Client: The target is KN motif and ankyrin repeat domain-containing protein 2-like, from Leptonychotes weddellii: MSARLLDYVVNIADSNGNTALHYSVSHANFPVVRQLLDSGVCQVDKQNRAGYSPIMLTALATLKTQDDIETILQLFRLGNVNAKASQVRAVRAADPGSPSH

The starting nanobody, numbered sequentially along its chain, is: QVQLVESGGGLVQAGGSLRLSCAASGSTVIFDLLGWYRQAPGKQREVVATSLPGGILLYADSVKGRFTISRDNDKNTVDLQMNNLKPEDTADYYCRAILLLPNRGKDDYWGQGTQVTVSS

Predicted structure:
Amino acid sequence: MSARLLDYVVNIADSNGNTALHYSVSHANFPVVRQLLDSGVCQVDKQNRAGYSPIMLTALATLKTQDDIETILQLFRLGNVNAKASQVRAVRAADPGSPSH
Amino acid sequence: QVQLVESGGGLVQAGGSLRLSCAASGSTVIFDLLGWYRQAPGKQREVVATSLPGGILLYADSVKGRFTISRDNDKNTVDLQMNNLKPEDTADYYCRAILLLPNRGKDDYWGQGTQVTVSS
């Protein structure tokens, strides 16, 4: 399966803008979340029509096992990269004075 | 280098309150996860509450509504306010900090723990 087709299938959204990742996170179905993230193509920051990304919907989850934490960290690793890129642009526009490591 | 130091544990009557605090020393990094775990005698360690980026706070079902986690990035601390304590909350409470690294790695730190005992 081509990477383009896999990306389309994994990230297809319904009429509310929800992908499978939105639904699996909000229902705390972390085994399914893990399988989706393992595809390597999930758009973890994609917002639905209400403005919520799958990462934001983590706030609705209840923690049950340590495996849930590891899956959530996998989700945040991907979003954290996107947030860092956006933050760097904002810092350059305002004040990039302190070096960061 | 990084050390997590818990405080605030002790003996309390059922229905009472305690506030646990955890201070991270040896680094000024902002951790991706700062949270609390507990281990009751004879049981596996379990997650209690955790603070994640974006102000996301997660709780175990057994403590939701009674416990409140709060994070202070300036002081590099994470606190756990425990209200309406029950004997079932008796455990060693551990602070955990995780820093995600770019190469799929992570730095994973644990405190030494603080004992909470809730008597009836």

Consultant: All the structures and effects on binding here are a model's predictions, presumably reasonable but not measured.

Client: Is the binder predicted to bind the target better with L52Y/I98D/L100T?

Consultant: No, far worse. In the parent sequence, L52 in CDR2 rests against target F76, while I98 and L100 in CDR3 cover target L73, with L100 also reaching R77. The mutant has no reliable pose. Putting a charge and polar groups against this greasy helix face is probably costly, though no one mutation can be blamed.

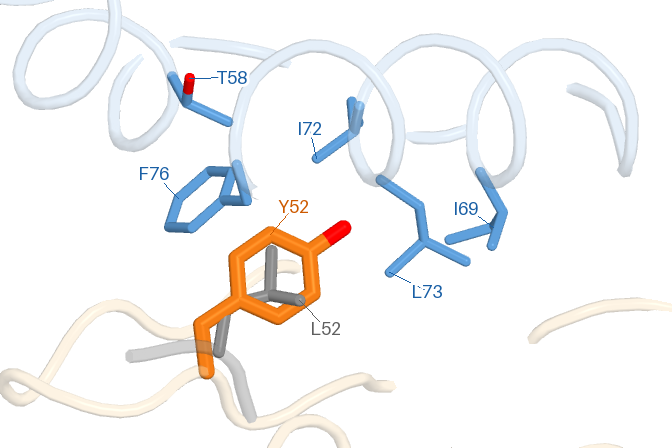
L52Y near target I69, L73 and F76, with the old side chain gray, the new one orange and target residues blue. These views use one predicted model apiece and draw its polar contacts as dashes; the text follows the consensus of the predictions, so the two can differ.

Client: Is the target expected to be bound less tightly after L58G/Y59Q/P53L/L101I?

Consultant: Yes, much less tightly. Binder L58 lies against target T58, A59 and L63, and binder P53 against F76. Binder Y59 and L101 use their backbones to hydrogen-bond with target L63 and R77, respectively. The model cannot place the mutant with confidence. Glycine removes the side chain at 58 altogether, which plausibly leaves a hydrophobic patch uncovered.

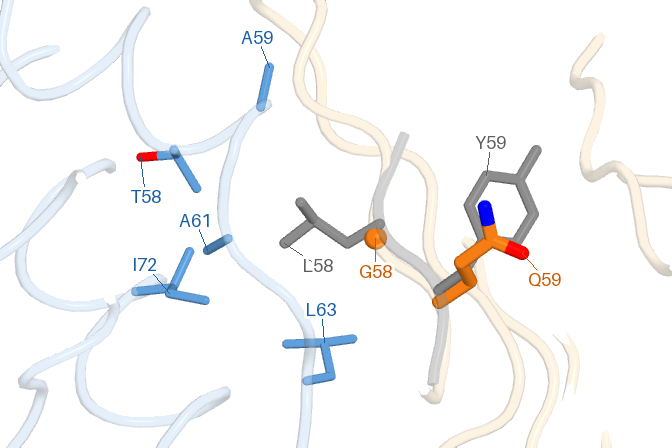
L58G and Y59Q beside target T58, A59 and L63.

Client: Is predicted binding lower or higher after I30T/P53R/L58N?

Consultant: Lower. Binder I30 in CDR1 has no lasting contact to lose. The other mutations put a charged arginine where proline meets target F76, and a polar asparagine where leucine meets target L63. Either could be a poor match for those nonpolar side chains, but without a dependable pose that remains an inference.

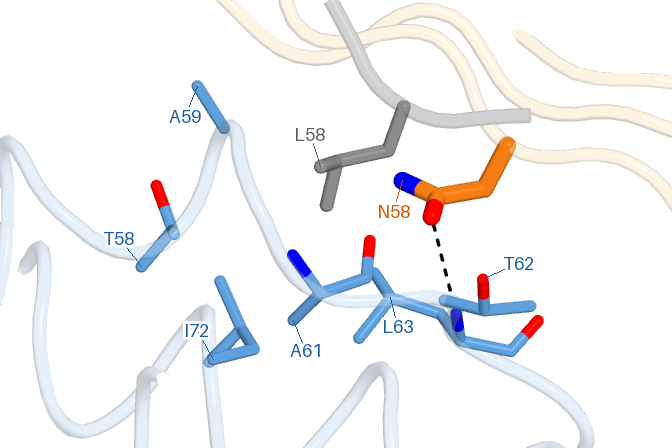
L58N with target T58, A59 and L63.

Client: Does the model have the nanobody binding better with L58Y/G105Y?

Consultant: No, worse, and the docking becomes uncertain. Tyrosine brings a ring and a hydroxyl to the patch around target L63. It also replaces a CDR3 glycine whose backbone hydrogen-bonds to target R77, and may restrict the shape of that loop. The two effects cannot be separated.

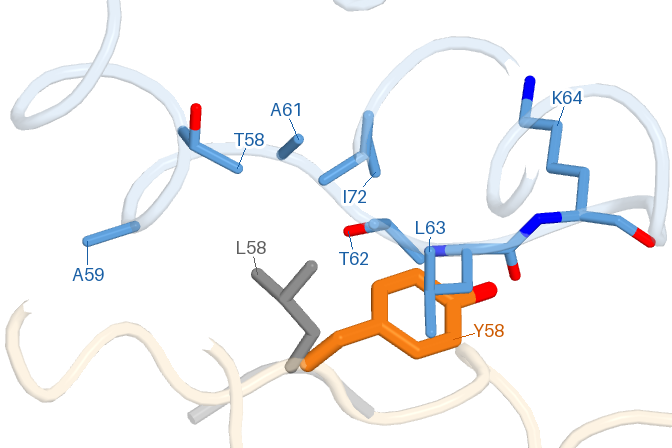
L58Y among target T58, A59, L63 and I72.

Client: Will the target be held less tightly after I98V/R104Q, according to the predictions?

Consultant: No, more tightly, so this becomes the parent sequence. In CDR3, the smaller V98 only grazes target L73, but Q104 makes a backbone hydrogen bond to target R77, which R104 hardly reached. Removing a positive charge near that arginine may help. Binder T50 also gains contact with target I69, and binder L58 with target A61.

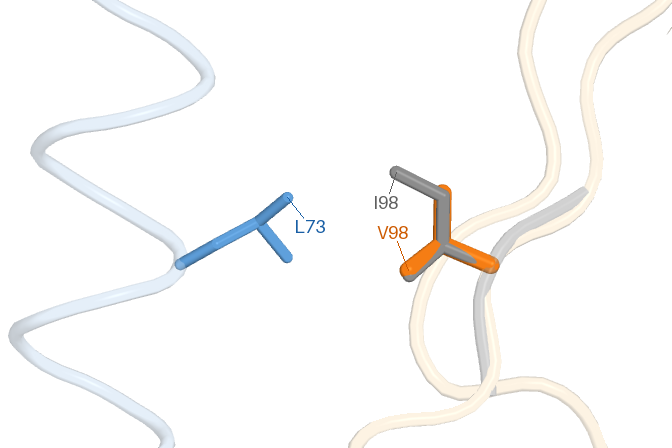
I98V next to target L73.

Client: Is computed binding lower or higher after Y59L/L100I?

Consultant: Lower. Binder I100 meets target L73, F76 and R77 just as the leucine does. The visible losses lie elsewhere: residue 59 in CDR2 gives up its backbone hydrogen bond with target L63, and framework R45 loses its own to target Q66. Leucine has the same backbone groups as tyrosine, so the side chain may matter by positioning them.

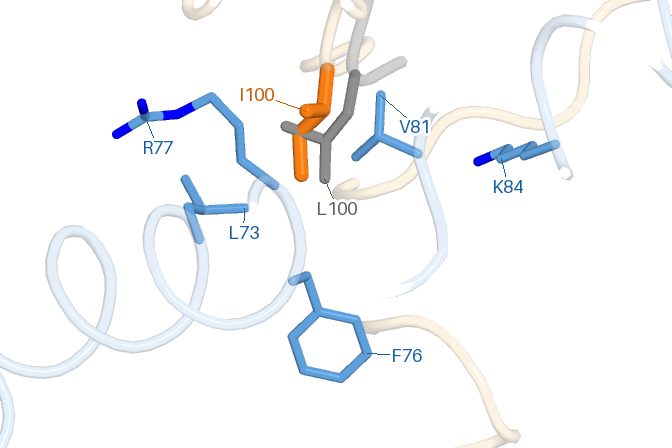
L100I facing target L73, F76 and R77.

Client: Should the binder bind better with G26Q/Q104D?

Consultant: No, the prediction is about the same, and the parent sequence stays. Binder position 26 makes no stable contact with either residue. An aspartate at 104 might seem a natural partner for target R77, yet it only brushes it and loses the backbone hydrogen bond. The bond from binder R45 to target Q66 goes too. The contacts do not explain why these losses cost so little.

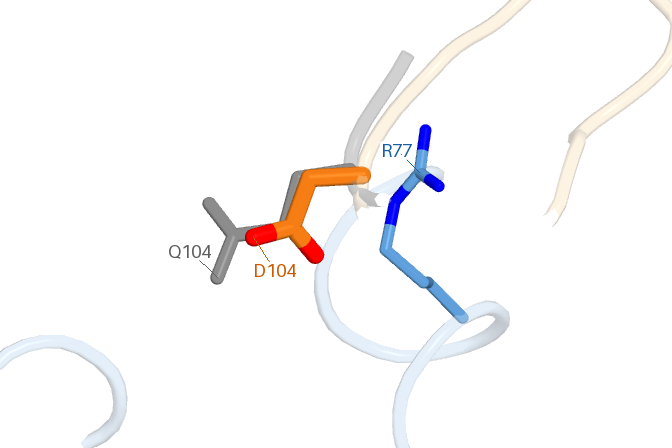
Q104D near target R77.

Client: Is the target predicted to be bound less tightly after P53V/G54Q/L100N?

Consultant: Yes, far less tightly. In the parent sequence, P53 touches target F76, G54 has no regular partner, and L100 spans target L73, F76 and R77. The mutant changes both loops around F76 at once and yields no trustworthy pose. That counts against this combination in this background, but says little about each mutation.

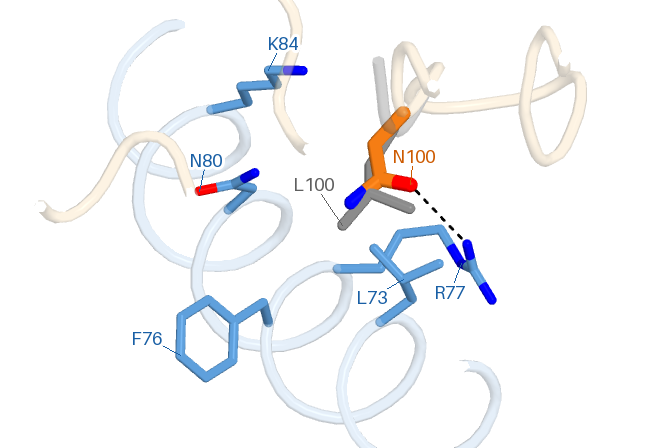
L100N beside target L73, F76 and R77.

Client: Is modelled binding lower or higher after I56W/N103Y?

Consultant: Lower. In CDR2, tryptophan keeps the isoleucine's contacts with target A59 and F76 but trades T58 for M56, while binder 103 stays out of steady contact. The nanobody shifts, perhaps to accommodate the large ring. Binder L58 gains target I72 but loses A61, and binder R45 and T50 part from target Q66 and I69.

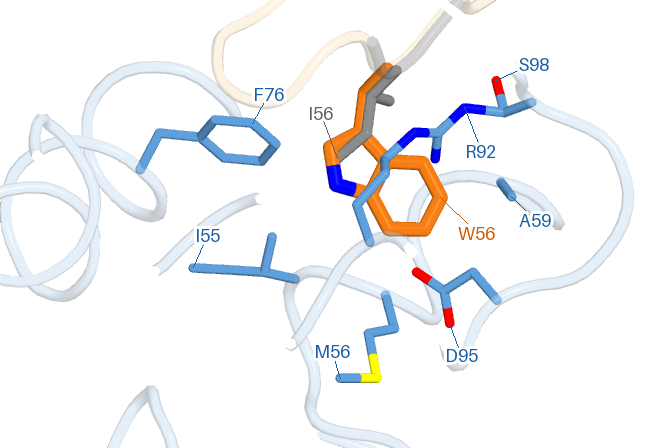
I56W with target M56, A59 and F76.

Client: Is the binder expected to bind better with I30S/L58F/L100N?

Consultant: Yes, better, and this is the new parent sequence. The pose moves, and binder F58 lies against target L63, K64 and I69, leaving T58 and A61. Binder N100 exchanges broad hydrophobic packing for hydrogen bonds to target R77 and the backbone of L73. S30 has no steady contact.

Framework Y37 now hydrogen-bonds to target Q66, and binder L52 settles against target I69 and L73, while binder R45, V47 and T50 lose contacts. N100 also appears in the poorly scoring P53V/G54Q/L100N, so its value seems to depend on its surroundings.

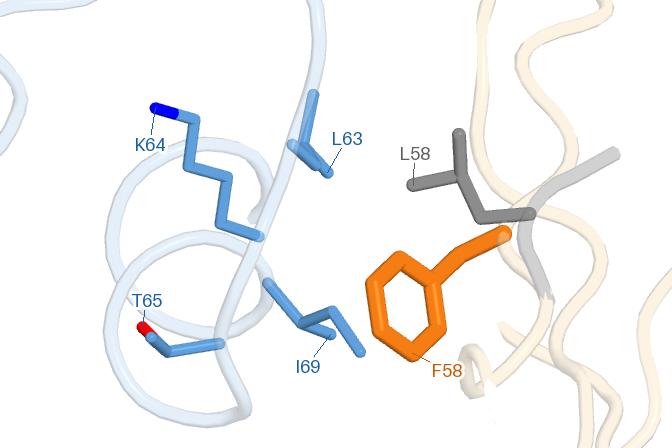
L58F against target L63, K64 and I69.

Client: Does the model have the target bound less tightly after G54D/F58Y/L101I/P102G?

Consultant: Yes, much less tightly, with no convincing pose. Binder G54 and L101 only skim target F76 and R77, and P102 has no consistent contact. The mutant puts a charge near F76, probably loosens CDR3, and adds a hydroxyl to the ring lying on target L63 and I69. Both mutants with tyrosine at 58 fare badly, although neither isolates it.

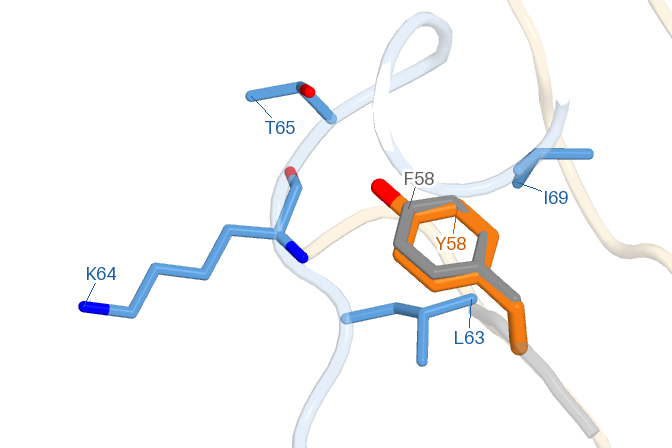
F58Y near target L63, K64 and I69.

Client: Is predicted binding lower or higher after L52M/R96E?

Consultant: Much lower. Binder R96, at the base of CDR3, forms a salt bridge with target E70, and glutamate would turn that attraction into repulsion. This is the likeliest reason the model finds no clear placement, though the more flexible methionine may also fit target I69 and L73 less well than L52 does.

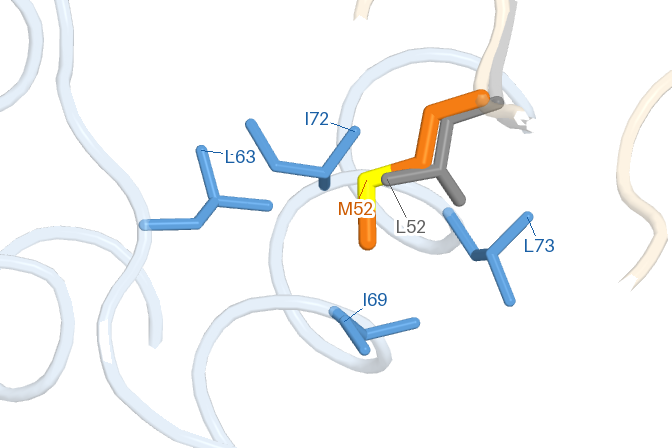
L52M beside target I69 and L73.

Client: Would the binder be expected to bind better with F58L/N100L?

Consultant: No, worse. Restoring both leucines largely restores the earlier pose. Binder L58 returns to target T58, A61 and L63, and L100 packs against target L73 and R77 without the asparagine's hydrogen bonds. Binder V47 and T50 regain contacts, but Y37 loses target Q66, and L52 moves from target I69 and L73 to F76. Since S30 is still present, the earlier gain appears to come from F58, N100 or the pair.

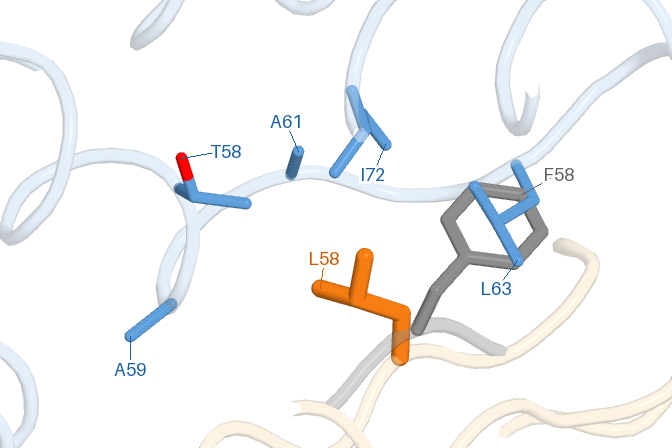
F58L with target T58, A61 and L63.

Client: Is the target computed to be bound less tightly after D32Q/L52W/N100Y/G105Y?

Consultant: Yes, far less tightly. Binder D32 and G105 make only glancing contact with target L73 and R77, but L52 packs against target I69 and L73, and N100 hydrogen-bonds along the same helix. Adding so many large rings probably crowds this surface, although no reliable pose is available to show it.

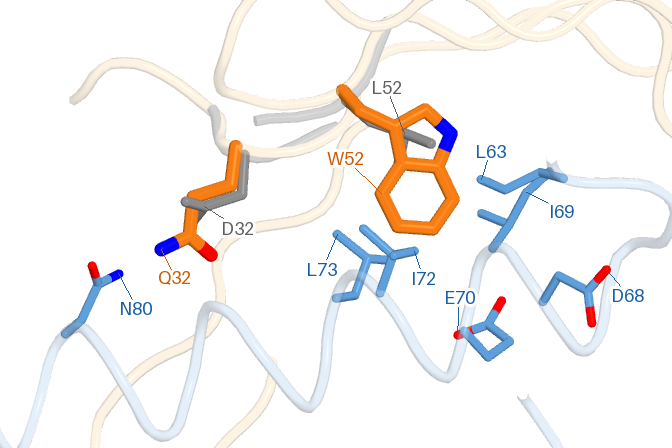
L52W and D32Q near target I69, L73 and N80.

Client: Is modelled binding lower or higher after D32S/P53V/G54Q/L57I?

Consultant: Higher, so these mutations are carried forward. Binder V53 keeps target F76 and adds V81. Q54 reaches where glycine could not, packing against target I55 and F76 and hydrogen-bonding to the backbone of V81. Binder S32 touches the target only lightly, and I57 has no steady contact.

The pose shifts again. Binder V47 meets target Q66, L52 trades target I69 for F76, N100 loses its hydrogen bonds, and R96 comes close to the like-charged target R77. V53, Q54 and N100 are the very trio that did badly before, so the other differences, at binder 30, 32, 57 and 58, seem to decide whether it fits.

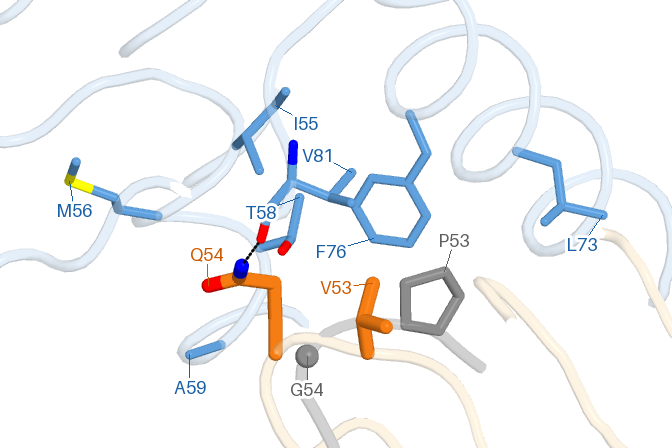
G54Q and P53V around target I55, F76 and V81.

Client: Is the binder predicted to bind better with L33F/T50I/F58I/V98T?

Consultant: No, far worse, and its position becomes uncertain. Binder L33 and V98 both sit on target L73, where the mutant makes one bulkier and the other more polar. Isoleucine enlarges binder T50, which just skims target I69, and replaces the F58 ring spread over target L63, K64, T65 and I69. Any of these could disturb the fit.

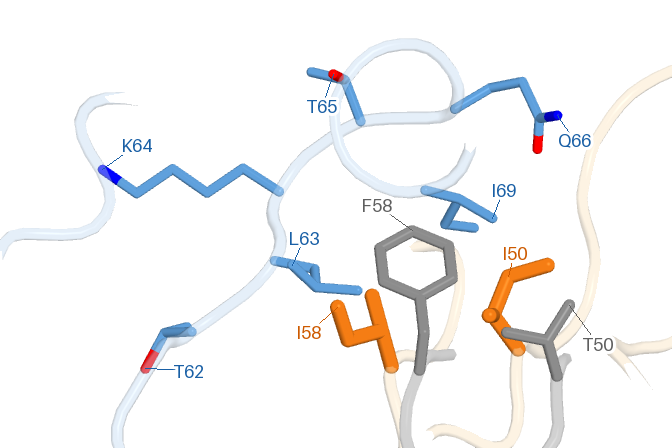
F58I and T50I near target L63, K64 and I69.

Client: Which design comes out best overall?

Consultant: The one carrying I30S/D32S/P53V/G54Q/L57I/L58F/I98V/L100N/R104Q. It is predicted to bind far better than the start, with a confidently modelled interface: QVQLVESGGGLVQAGGSLRLSCAASGSTVSFSLLGWYRQAPGKQREVVATSLVQGIIFYADSVKGRFTISRDNDKNTVDLQMNNLKPEDTADYYCRAVLNLPNQGKDDYWGQGTQVTVSS

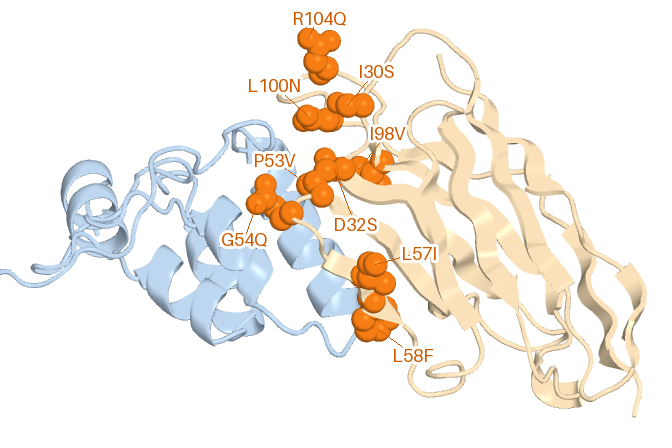
The final complex, with the target pale blue, the binder pale orange and side chains that differ from the start as orange spheres.

Client: What does this target want from a binder?

Consultant: The predictions favor moderately sized aliphatic side chains over target L73 and F76, supplied by binder L33, L52, V53 and V98. Nearby, binder Q54 combines packing with a hydrogen bond to the backbone of target V81, which N100 also touches. Toward target L63, they favor I56 and the nonpolar ring of F58, which extends to target I69.

Polar partners complete the interface: binder Y37 hydrogen-bonds to target Q66, while R96 and D107 form salt bridges with target E70 and R77, respectively.

The predictions argue against an acid at binder 96, glycine or polar groups at 58, large aromatics at 33, 52, 56 or 105, polar residues at 98, and replacing Y59. Those warnings all come from combined mutations, so they are tentative, and a set that scores poorly in one background can be favored in another.